The target is an SRPBCC family protein from Pseudonocardia.

Target sequence: MDEASVTIAAAPDKVWATVTDITNMGKWSPSNTGGKWTKGASGPAPGAHFAAWNKKGVARWVTHCEVIECEEPSKFAFQVAENHMQWGWKIAATDDGGTELTQWRHRTAMPALPIRMFVKMLWGGIDQLDANMVDGMRDTLNAIKRDLEATPASA

Starting minibinder sequence: NEEDEIEKEMDEVGDVGQELVQAIEKKDKEAIKRILKQLKGFPKEILLAFIKVNRRVFREALKILKEQ

A model of the two together, with the target as the first chain:
């Protein structure tokens, strides 16, 4: 399991709205270019499905996701069918009215051979993918922080 | 042994796949043809699994080869 955290000078409900908007994940997620709630879902809810569009160089792929935790405003997580990855957010209020935002990822099973070959092709292997994703998590958290703190009162 | 051989083939398919991605980016038809021929040399089960997860990459390669 990989995990990273940041403190954000914004209320938990604003952080919740940002991290659960899967249609705009591309603003802060390195590979994502968009997403859509599917199978009758219109927003975050337990068991809701969404598709995510992904890009790296010329490679394009769709991932199919199911929400596995949705406890507004504190927890949002989903699982990815293709690679057995879980991604999640923990949102905790701080004493000063801000938020401690944590992103975590957890692989529940080793990906099947075709996915491992795909990972080799694009990242050079599972270990390299994991290192890249950990670095990307910190960049993602910092991007979210900057976006939310860039309201008129931010320096 | 058998486990080492599978790992070796997995590494090779991944490396060849990376070359294919680069050839597609350059629209290098000769490289694409060479690399697709290279991929035929892998065991069918491995190749079919690789194609299944990379369908869009292969579709793009074939599209470039058909452009005249």
């Amino acid at each position: 399991m990989d995990e990273a955290s940041v403190t954000i000078a914004a209320a938990p409900d604003k952080v919740w709205a940002t991290v659960t908007d899967i249609t705009n994940m591309g603003k802060w997620s390195p590979s994502n270019t968009g997403g859509k709630w599917t199978k009758g879902a219109s927003g975050p809810a337990p068991g809701a499905h969404f598709a995510a569009w992904n890009k790296k160089g010329v490679a394009r792929w769709v991932t199919h996701c199911e929400v596995i935790e949705c406890e507004e405003p504190s927890k949002f997580a989903f699982q990815v069918a293709e690679n057995h990855m879980q991604w999640g957010w923990k949102i905790a209020a701080t004493d000063d009215g801000g938020t401690e935002l944590t992103q975590w990822r957890h692989r529940t099973a080793m990906p099947a051979l075709p996915i491992r070959m795909f990972v080799k092709m694009l990242w050079g292997g599972i270990d390299q993918l994991d290192a890249n994703m950990v670095d990307g998590m910190r960049d993602t958290l910092n991007a979210i922080k900057r976006d939310l703190e860039a309201t008129p009162a931010s320096a | 042994n058998e486990e080492d051989e599978i790992e070796k083939e997995m590494d090779e398919v991944g490396d060849v796949g990376q070359e294919l991605v680069q050839a597609i980016e350059k629209k290098d038809k000769e490289a694409i043809k060479r690399i697709l021929k290279q991929l035929k040399g892998f065991p069918k089960e491995i190749l079919l699994a690789f194609i299944k997860v990379n369908r869009r990459v292969f579709r793009e390669a074939l599209k470039i080869l058909k452009e005249q």

All structures and binding effects described here come from computation, not from measurement.

## Mutant 1: F50L

F50L is superior to the starting design by the score and becomes the parent sequence. The starting binder cannot be placed reliably on the target, whereas the mutant sets L50, in its third helix, against target M117 and M121. Both side chains are hydrophobic, so the smaller, aliphatic leucine may simply fit these methionines better than a rigid ring does.

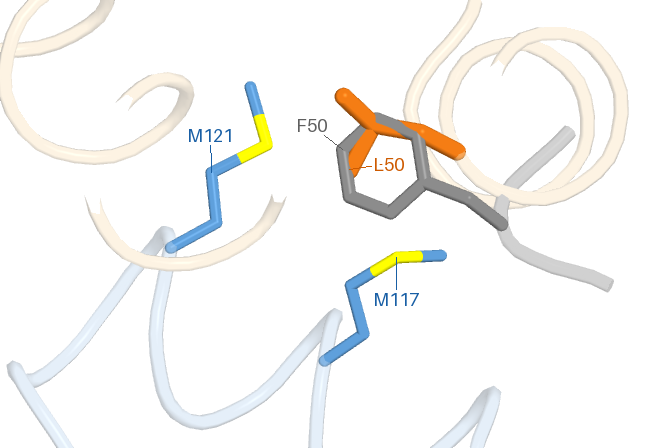
Binder mutation F50L, with the old side chain in gray, the new one in orange, and target M117 and M121 in blue. The close-ups each come from a single predicted structure, whose polar contacts are dashed; the text follows the consensus of the predictions, so the two can differ.

## Mutant 2: E60Y

E60Y scores about level with the parent sequence and is not retained. In the binder's fourth helix, glutamate and tyrosine both rest against target V58. The aromatic ring finds no additional partner, which may explain the lack of effect.

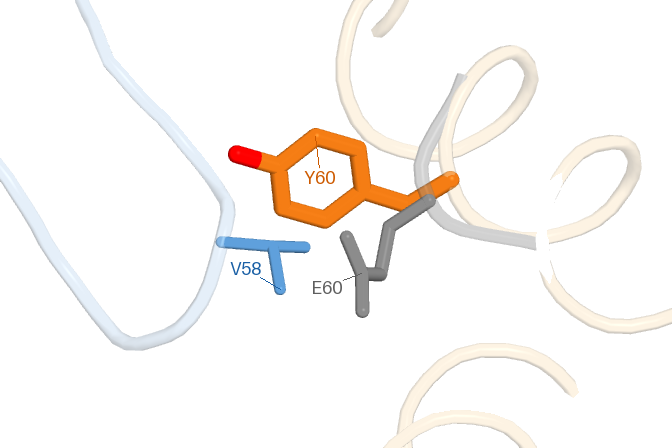
Binder mutation E60Y beside target V58.

## Mutant 3: I24V/E60D

By the score, I24V/E60D is inferior, and the parent sequence stands. Before mutation, binder I24 in the first helix grazes target V58, and binder E60 lies against the same residue. The mutant has no dependable binding geometry. Each side chain is shortened by a carbon, which could leave V58 less well covered, although the two effects cannot be separated.

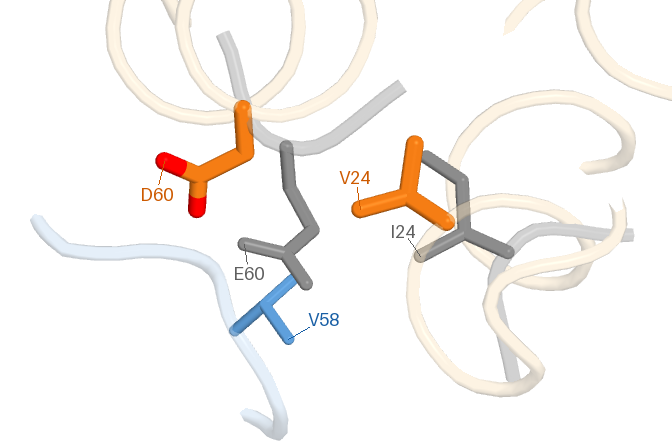
Binder mutations I24V/E60D around target V58.

## Mutant 4: V57I

V57I leaves the score essentially unchanged and is set aside. This fourth-helix position keeps its contacts with target A59 and M121 but gives up V58. Elsewhere, target P114 exchanges binder M10 for binder V53 as a partner. The extra carbon appears to redistribute the packing without improving it.

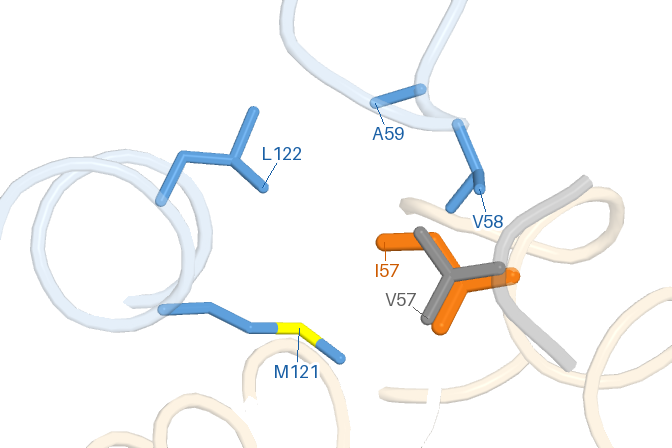
Binder mutation V57I with target V58, A59, M121 and L122.

## Mutant 5: G17M/R56W

The G17M/R56W mutant is far inferior by the score and is discarded. In the parent sequence, G17 of the first helix makes marginal contact with target M121, and R56 of the fourth lies against the similarly charged target R60. No reliable complex is predicted for the mutant. Methionine may crowd a space that glycine leaves open, but the bulky tryptophan could also be responsible.

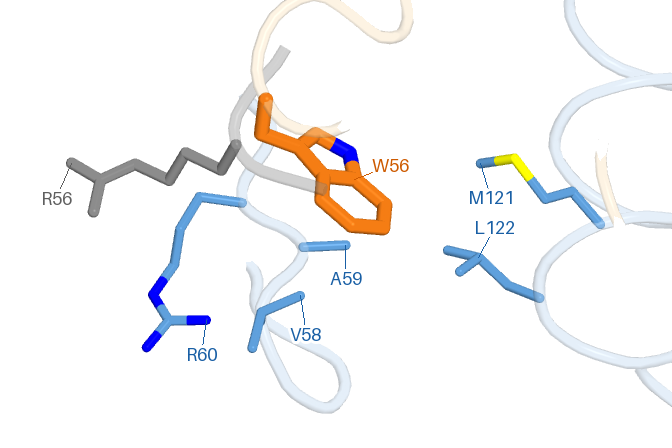
Binder mutation R56W with target V58, A59, R60, M121 and L122.

## Mutant 6: I6E/Q18K

With I6E/Q18K, both in the first helix, the score is comparable and the parent sequence is kept. Binder E6 reaches target L113, where I6 has no consistent partner. Binder K18 preserves the glutamine's contact with target M121 and extends to G124. These added contacts bring no evident gain in predicted binding.

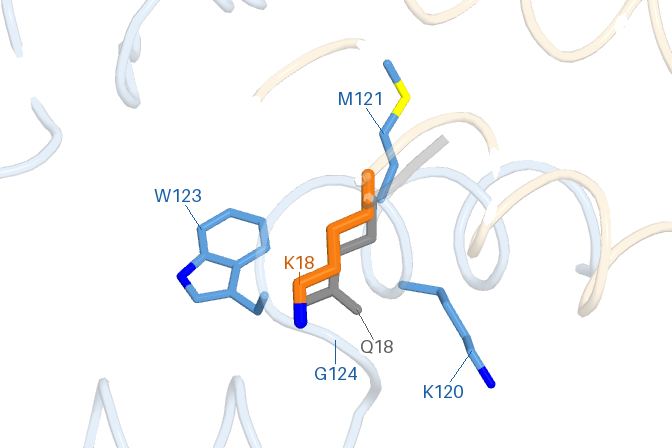
Binder mutation Q18K near target K120, M121, W123 and G124.

## Mutant 7: R56Y

R56Y is on a par with the parent sequence by the score and is not adopted. Tyrosine remains against target R60 and removes the close pairing of positive charges, but binder L50 loses contact with target M121. Any electrostatic relief may be offset by that loss.

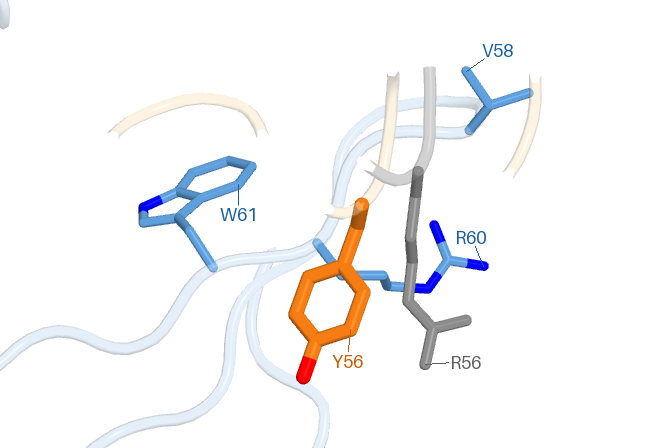
Binder mutation R56Y with target V58, R60 and W61.

## Mutant 8: V21Y

V21Y proves superior by the score and enters the parent sequence. Valine at this first-helix position contacts only target M121. Tyrosine keeps that contact, reaches target K56 and L122, and hydrogen bonds to the backbone of K56 and G57. The gain plausibly comes from spanning two parts of the site, with the ring against the target's hydrophobic helix and the hydroxyl available to the neighboring strand and loop.

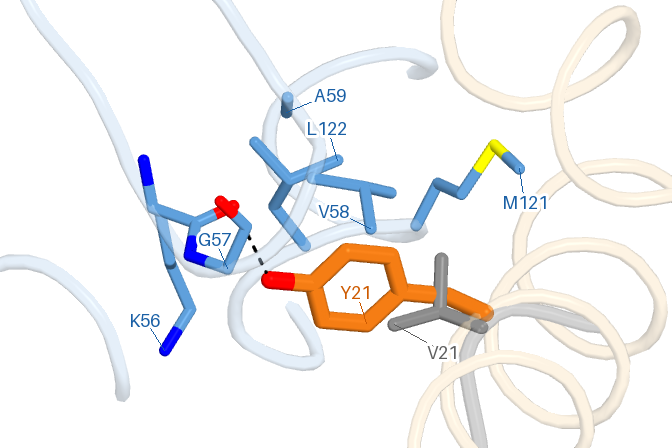
Binder mutation V21Y among target K56, G57, V58, A59, M121 and L122.

## Mutant 9: G17Y/Y21H

G17Y/Y21H is markedly inferior by the score, so neither mutation is kept. The parent's contacts, including the hydrogen bonds from binder Y21 to target K56 and G57, give way to an uncertain placement. Histidine may be too short to replace tyrosine, and a ring at binder position 17 may collide with target M121. The latter would agree with G17M/R56W, although neither mutant isolates the glycine.

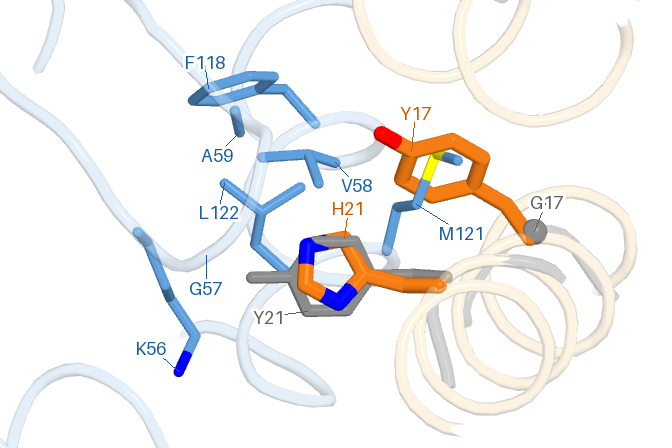
Binder mutations G17Y/Y21H overlaid on the parent's pose, with target K56, G57, F118, M121 and L122 among the residues drawn.

## Mutant 10: E25D/I46Y/A49V/L50F

The combination E25D/I46Y/A49V/L50F is inferior by the score and is dropped. In the binder's first helix, D25 loses the glutamate's faint contact with target G57 and V58. In the third, Y46 only skims target M117, as isoleucine does, while V49 trades a marginal contact with M117 for packing against target P114. Binder F50 meets the same methionines as L50. These contacts do not identify a cause.

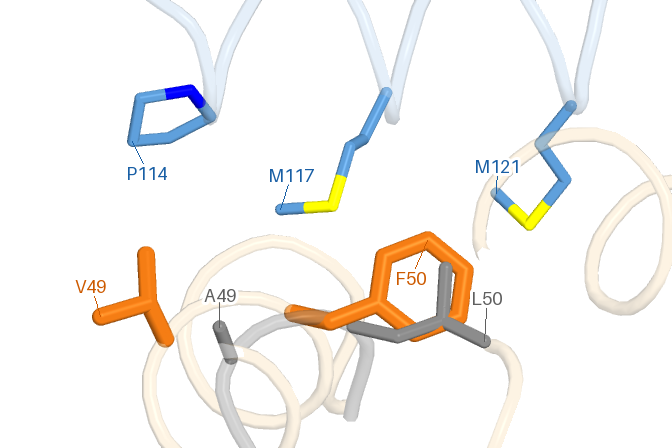
Binder mutations A49V/L50F facing target P114, M117 and M121.

## Mutant 11: L50F

On its own, the reversion L50F is inferior by the score, and leucine stays. Either residue contacts target M117 and M121, but with phenylalanine, binder V53 separates from target F118. The larger ring may hold the neighboring part of the helix away from the target. This agrees with mutant 1 and suggests that L50F contributes to the decline in mutant 10.

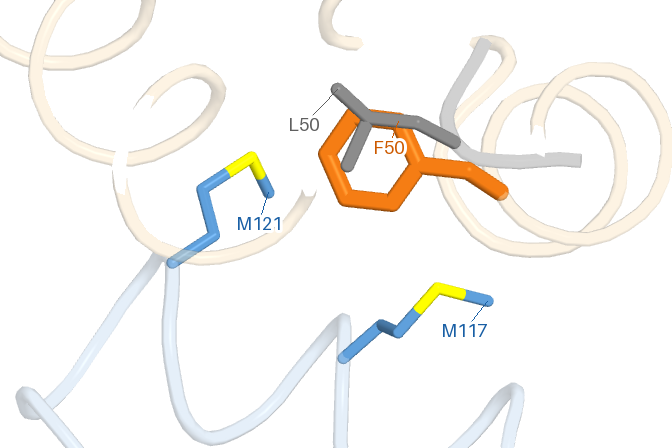
Binder mutation L50F beside target M117 and M121.

## Mutant 12: M10I/I46K/A49L/N54L

M10I/I46K/A49L/N54L is inferior by a wide margin in the score and is not carried forward. In the parent sequence, first-helix M10 contacts target L113 and M117, I46 and A49 lightly brush M117, and loop residue N54 meets target F118 and M121. The mutant cannot be positioned with confidence. A new charge and altered side-chain shapes around M117 could disrupt this nonpolar patch, but no single mutation can be blamed.

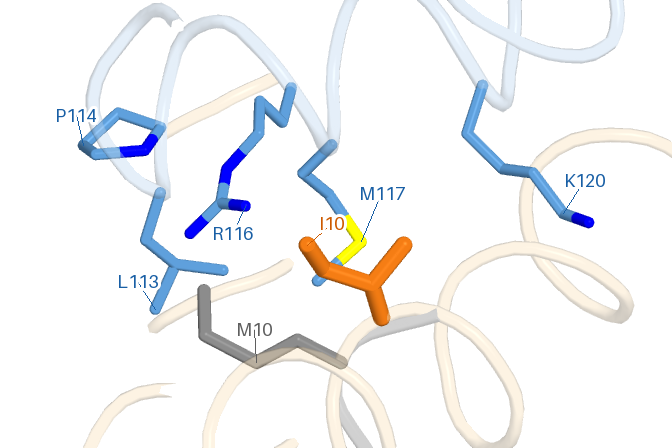
Binder mutation M10I with target L113, P114, R116, M117 and K120.

## Mutant 13: G17P/L20Y

By the score, G17P/L20Y is far inferior, leaving the parent sequence unchanged. Binder G17 originally sits just within reach of target M121, and binder L20 has no persistent target contact. The mutant yields no trustworthy binding mode. Proline may distort the first helix, since it lacks the backbone NH needed for helical hydrogen bonding, while tyrosine could disturb the binder's own packing.

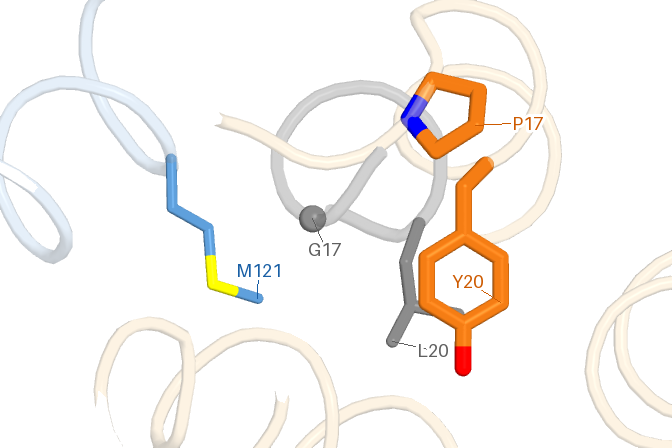
Binder mutations G17P/L20Y overlaid on the parent's pose, with target M121.

## Mutant 14: M10Y/Q18R

M10Y/Q18R is far superior by the score, and both mutations join the parent sequence. Binder Y10 retains the methionine's contacts with target L113 and M117 and adds P114. Binder R18 stays against target M121, extends to W123 and G124, and hydrogen bonds to the backbone of M121 and L122. Arginine suits the end of a helix, where backbone carbonyls are free to accept such bonds.

Elsewhere, binder I46 settles against target M117, while binder Y21 loses its bond to target G57 and binder I24 its contact with target V58. Broader aromatic packing and capping of the target helix may both contribute, as neither mutation is tested alone.

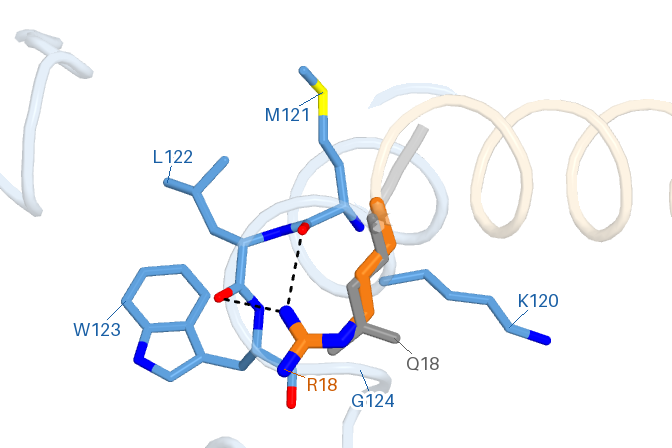
Binder mutation Q18R with target K120, M121, L122, W123 and G124.

## Mutant 15: R18Y/N54K/R56D/E60M

R18Y/N54K/R56D/E60M is inferior to the parent sequence by the score and is discarded. Binder Y18 keeps the arginine's packing partners but loses its backbone hydrogen bonds, and binder M60 leaves target V58. Binder K54 adds contact with target A59, and both K54 and D56 bond to the backbone of target R60.

Other binder residues also shift: Y21 packs with target A59 instead of K56, E25 bonds to the target V58 backbone, F58 meets target M121, and V57 leaves target V58. Loss of the arginine's bonds is a plausible, unisolated cause of the decline.

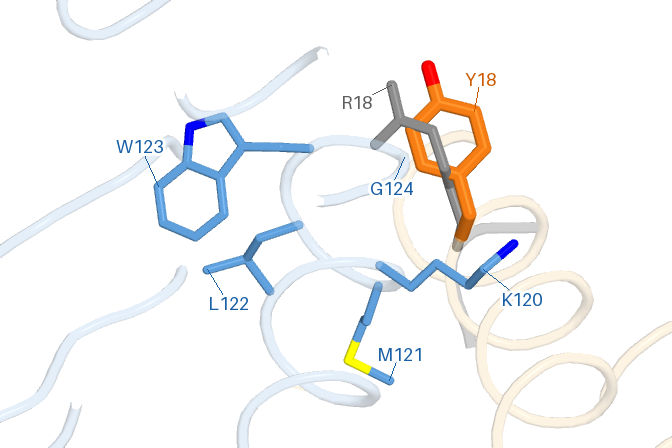
Binder mutation R18Y with target K120, M121, L122, W123 and G124.

## Mutant 16: E25Q/V53L/N54A/R56S

The E25Q/V53L/N54A/R56S mutant is superior by the score and replaces the parent sequence. In the binder's third helix, L53 covers target P114 and I115 as well as the F118 reached by valine. Binder S56 remains against target R60, removes the like-charge pairing, and hydrogen bonds to the backbone of V58 and R60. Binder A54 preserves the contacts with target F118 and M121, and position 25 has no stable partner before or after.

Binder Y21 loses contact with target M121, as does binder V57 with target V58. The new contacts point to L53 and S56 as the likeliest contributors, without separating them from the other mutations.

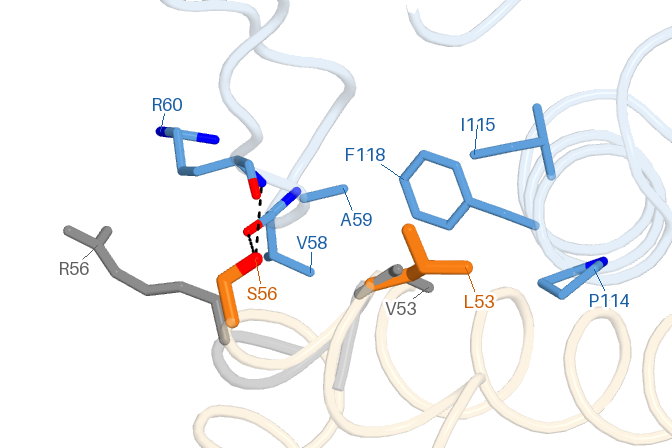
Binder mutations V53L/R56S with target V58, A59, R60, P114, I115 and F118.

## Mutant 17: Y10F/A49M

Y10F/A49M makes little difference to the score and is not retained. Binder F10 contacts target L113, P114 and M117 just as tyrosine does, suggesting that the ring matters more than the hydroxyl. Binder M49 lies against target P114, where alanine only grazes P114 and M117, but binder L53 loses target I115. These changes may cancel.

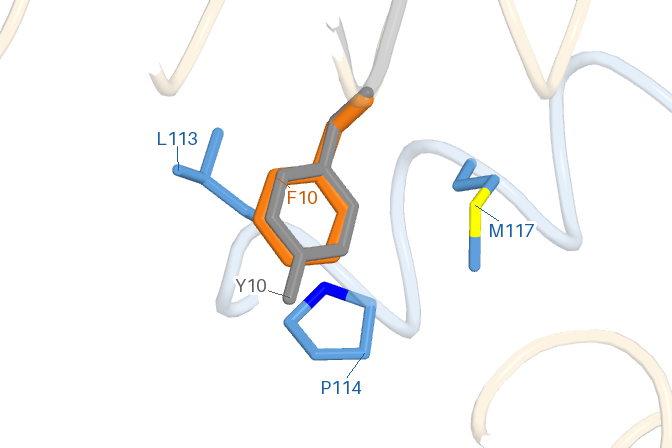
Binder mutation Y10F against target L113, P114 and M117.

## Mutant 18: D15K

The charge reversal D15K is roughly equivalent by the score, and the parent sequence keeps aspartate. This first-helix position still touches target K120 but loses its salt bridge, and binder D11 no longer packs against that lysine. The contacts alone would suggest a penalty, so this salt bridge may contribute little to predicted binding.

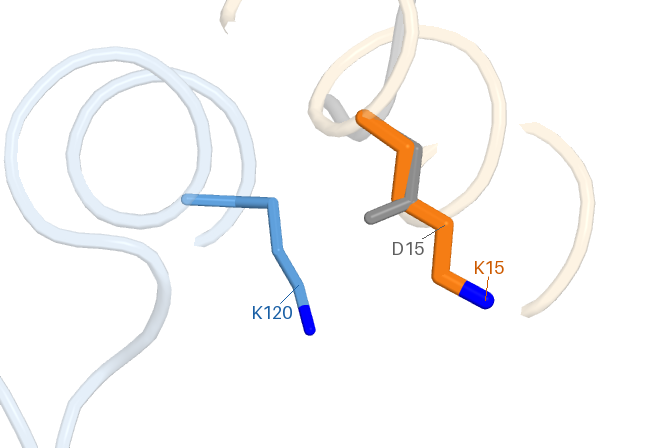
Binder mutation D15K beside target K120.

## The final design and what the predictions favor

Mutant 16 is the best design overall. It carries M10Y/Q18R/V21Y/E25Q/F50L/V53L/N54A/R56S, is far superior to the starting design by the score, and has a confidently predicted interface.

Final sequence: NEEDEIEKEYDEVGDVGRELYQAIQKKDKEAIKRILKQLKGFPKEILLALIKLARSVFREALKILKEQ

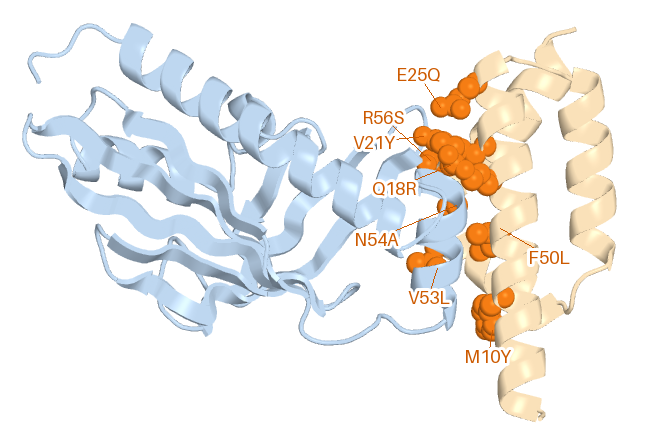
The final complex, with the target in pale blue, the binder in pale orange, and side chains that differ from the start as orange spheres.

The predictions favor a hydrophobic face against the target helix from L113 to W123. On the binder, this means an aromatic ring at position 10, leucines at 50 and 53, and support from V13, I46, A54 and V57. Around that face, they favor side chains that hydrogen bond to the target backbone: arginine at 18 for the helix end, tyrosine at 21 for K56, and serine at 56 for V58 and R60. Only the benefits of L50 and Y21 are isolated by single mutations; the others are inferred from combinations and contacts.

Binder I24 and E60 cover target V58. Binder E7 forms a salt bridge with target R116, and binder D11 and D15 do so with target K120, although the charge at 15 appears dispensable.

The predictions disfavor phenylalanine at binder position 50 and the joint shortening of I24 and E60. They also argue for keeping G17, R18 and Y21, since every mutant that replaces one is inferior by the score, though always with other mutations present.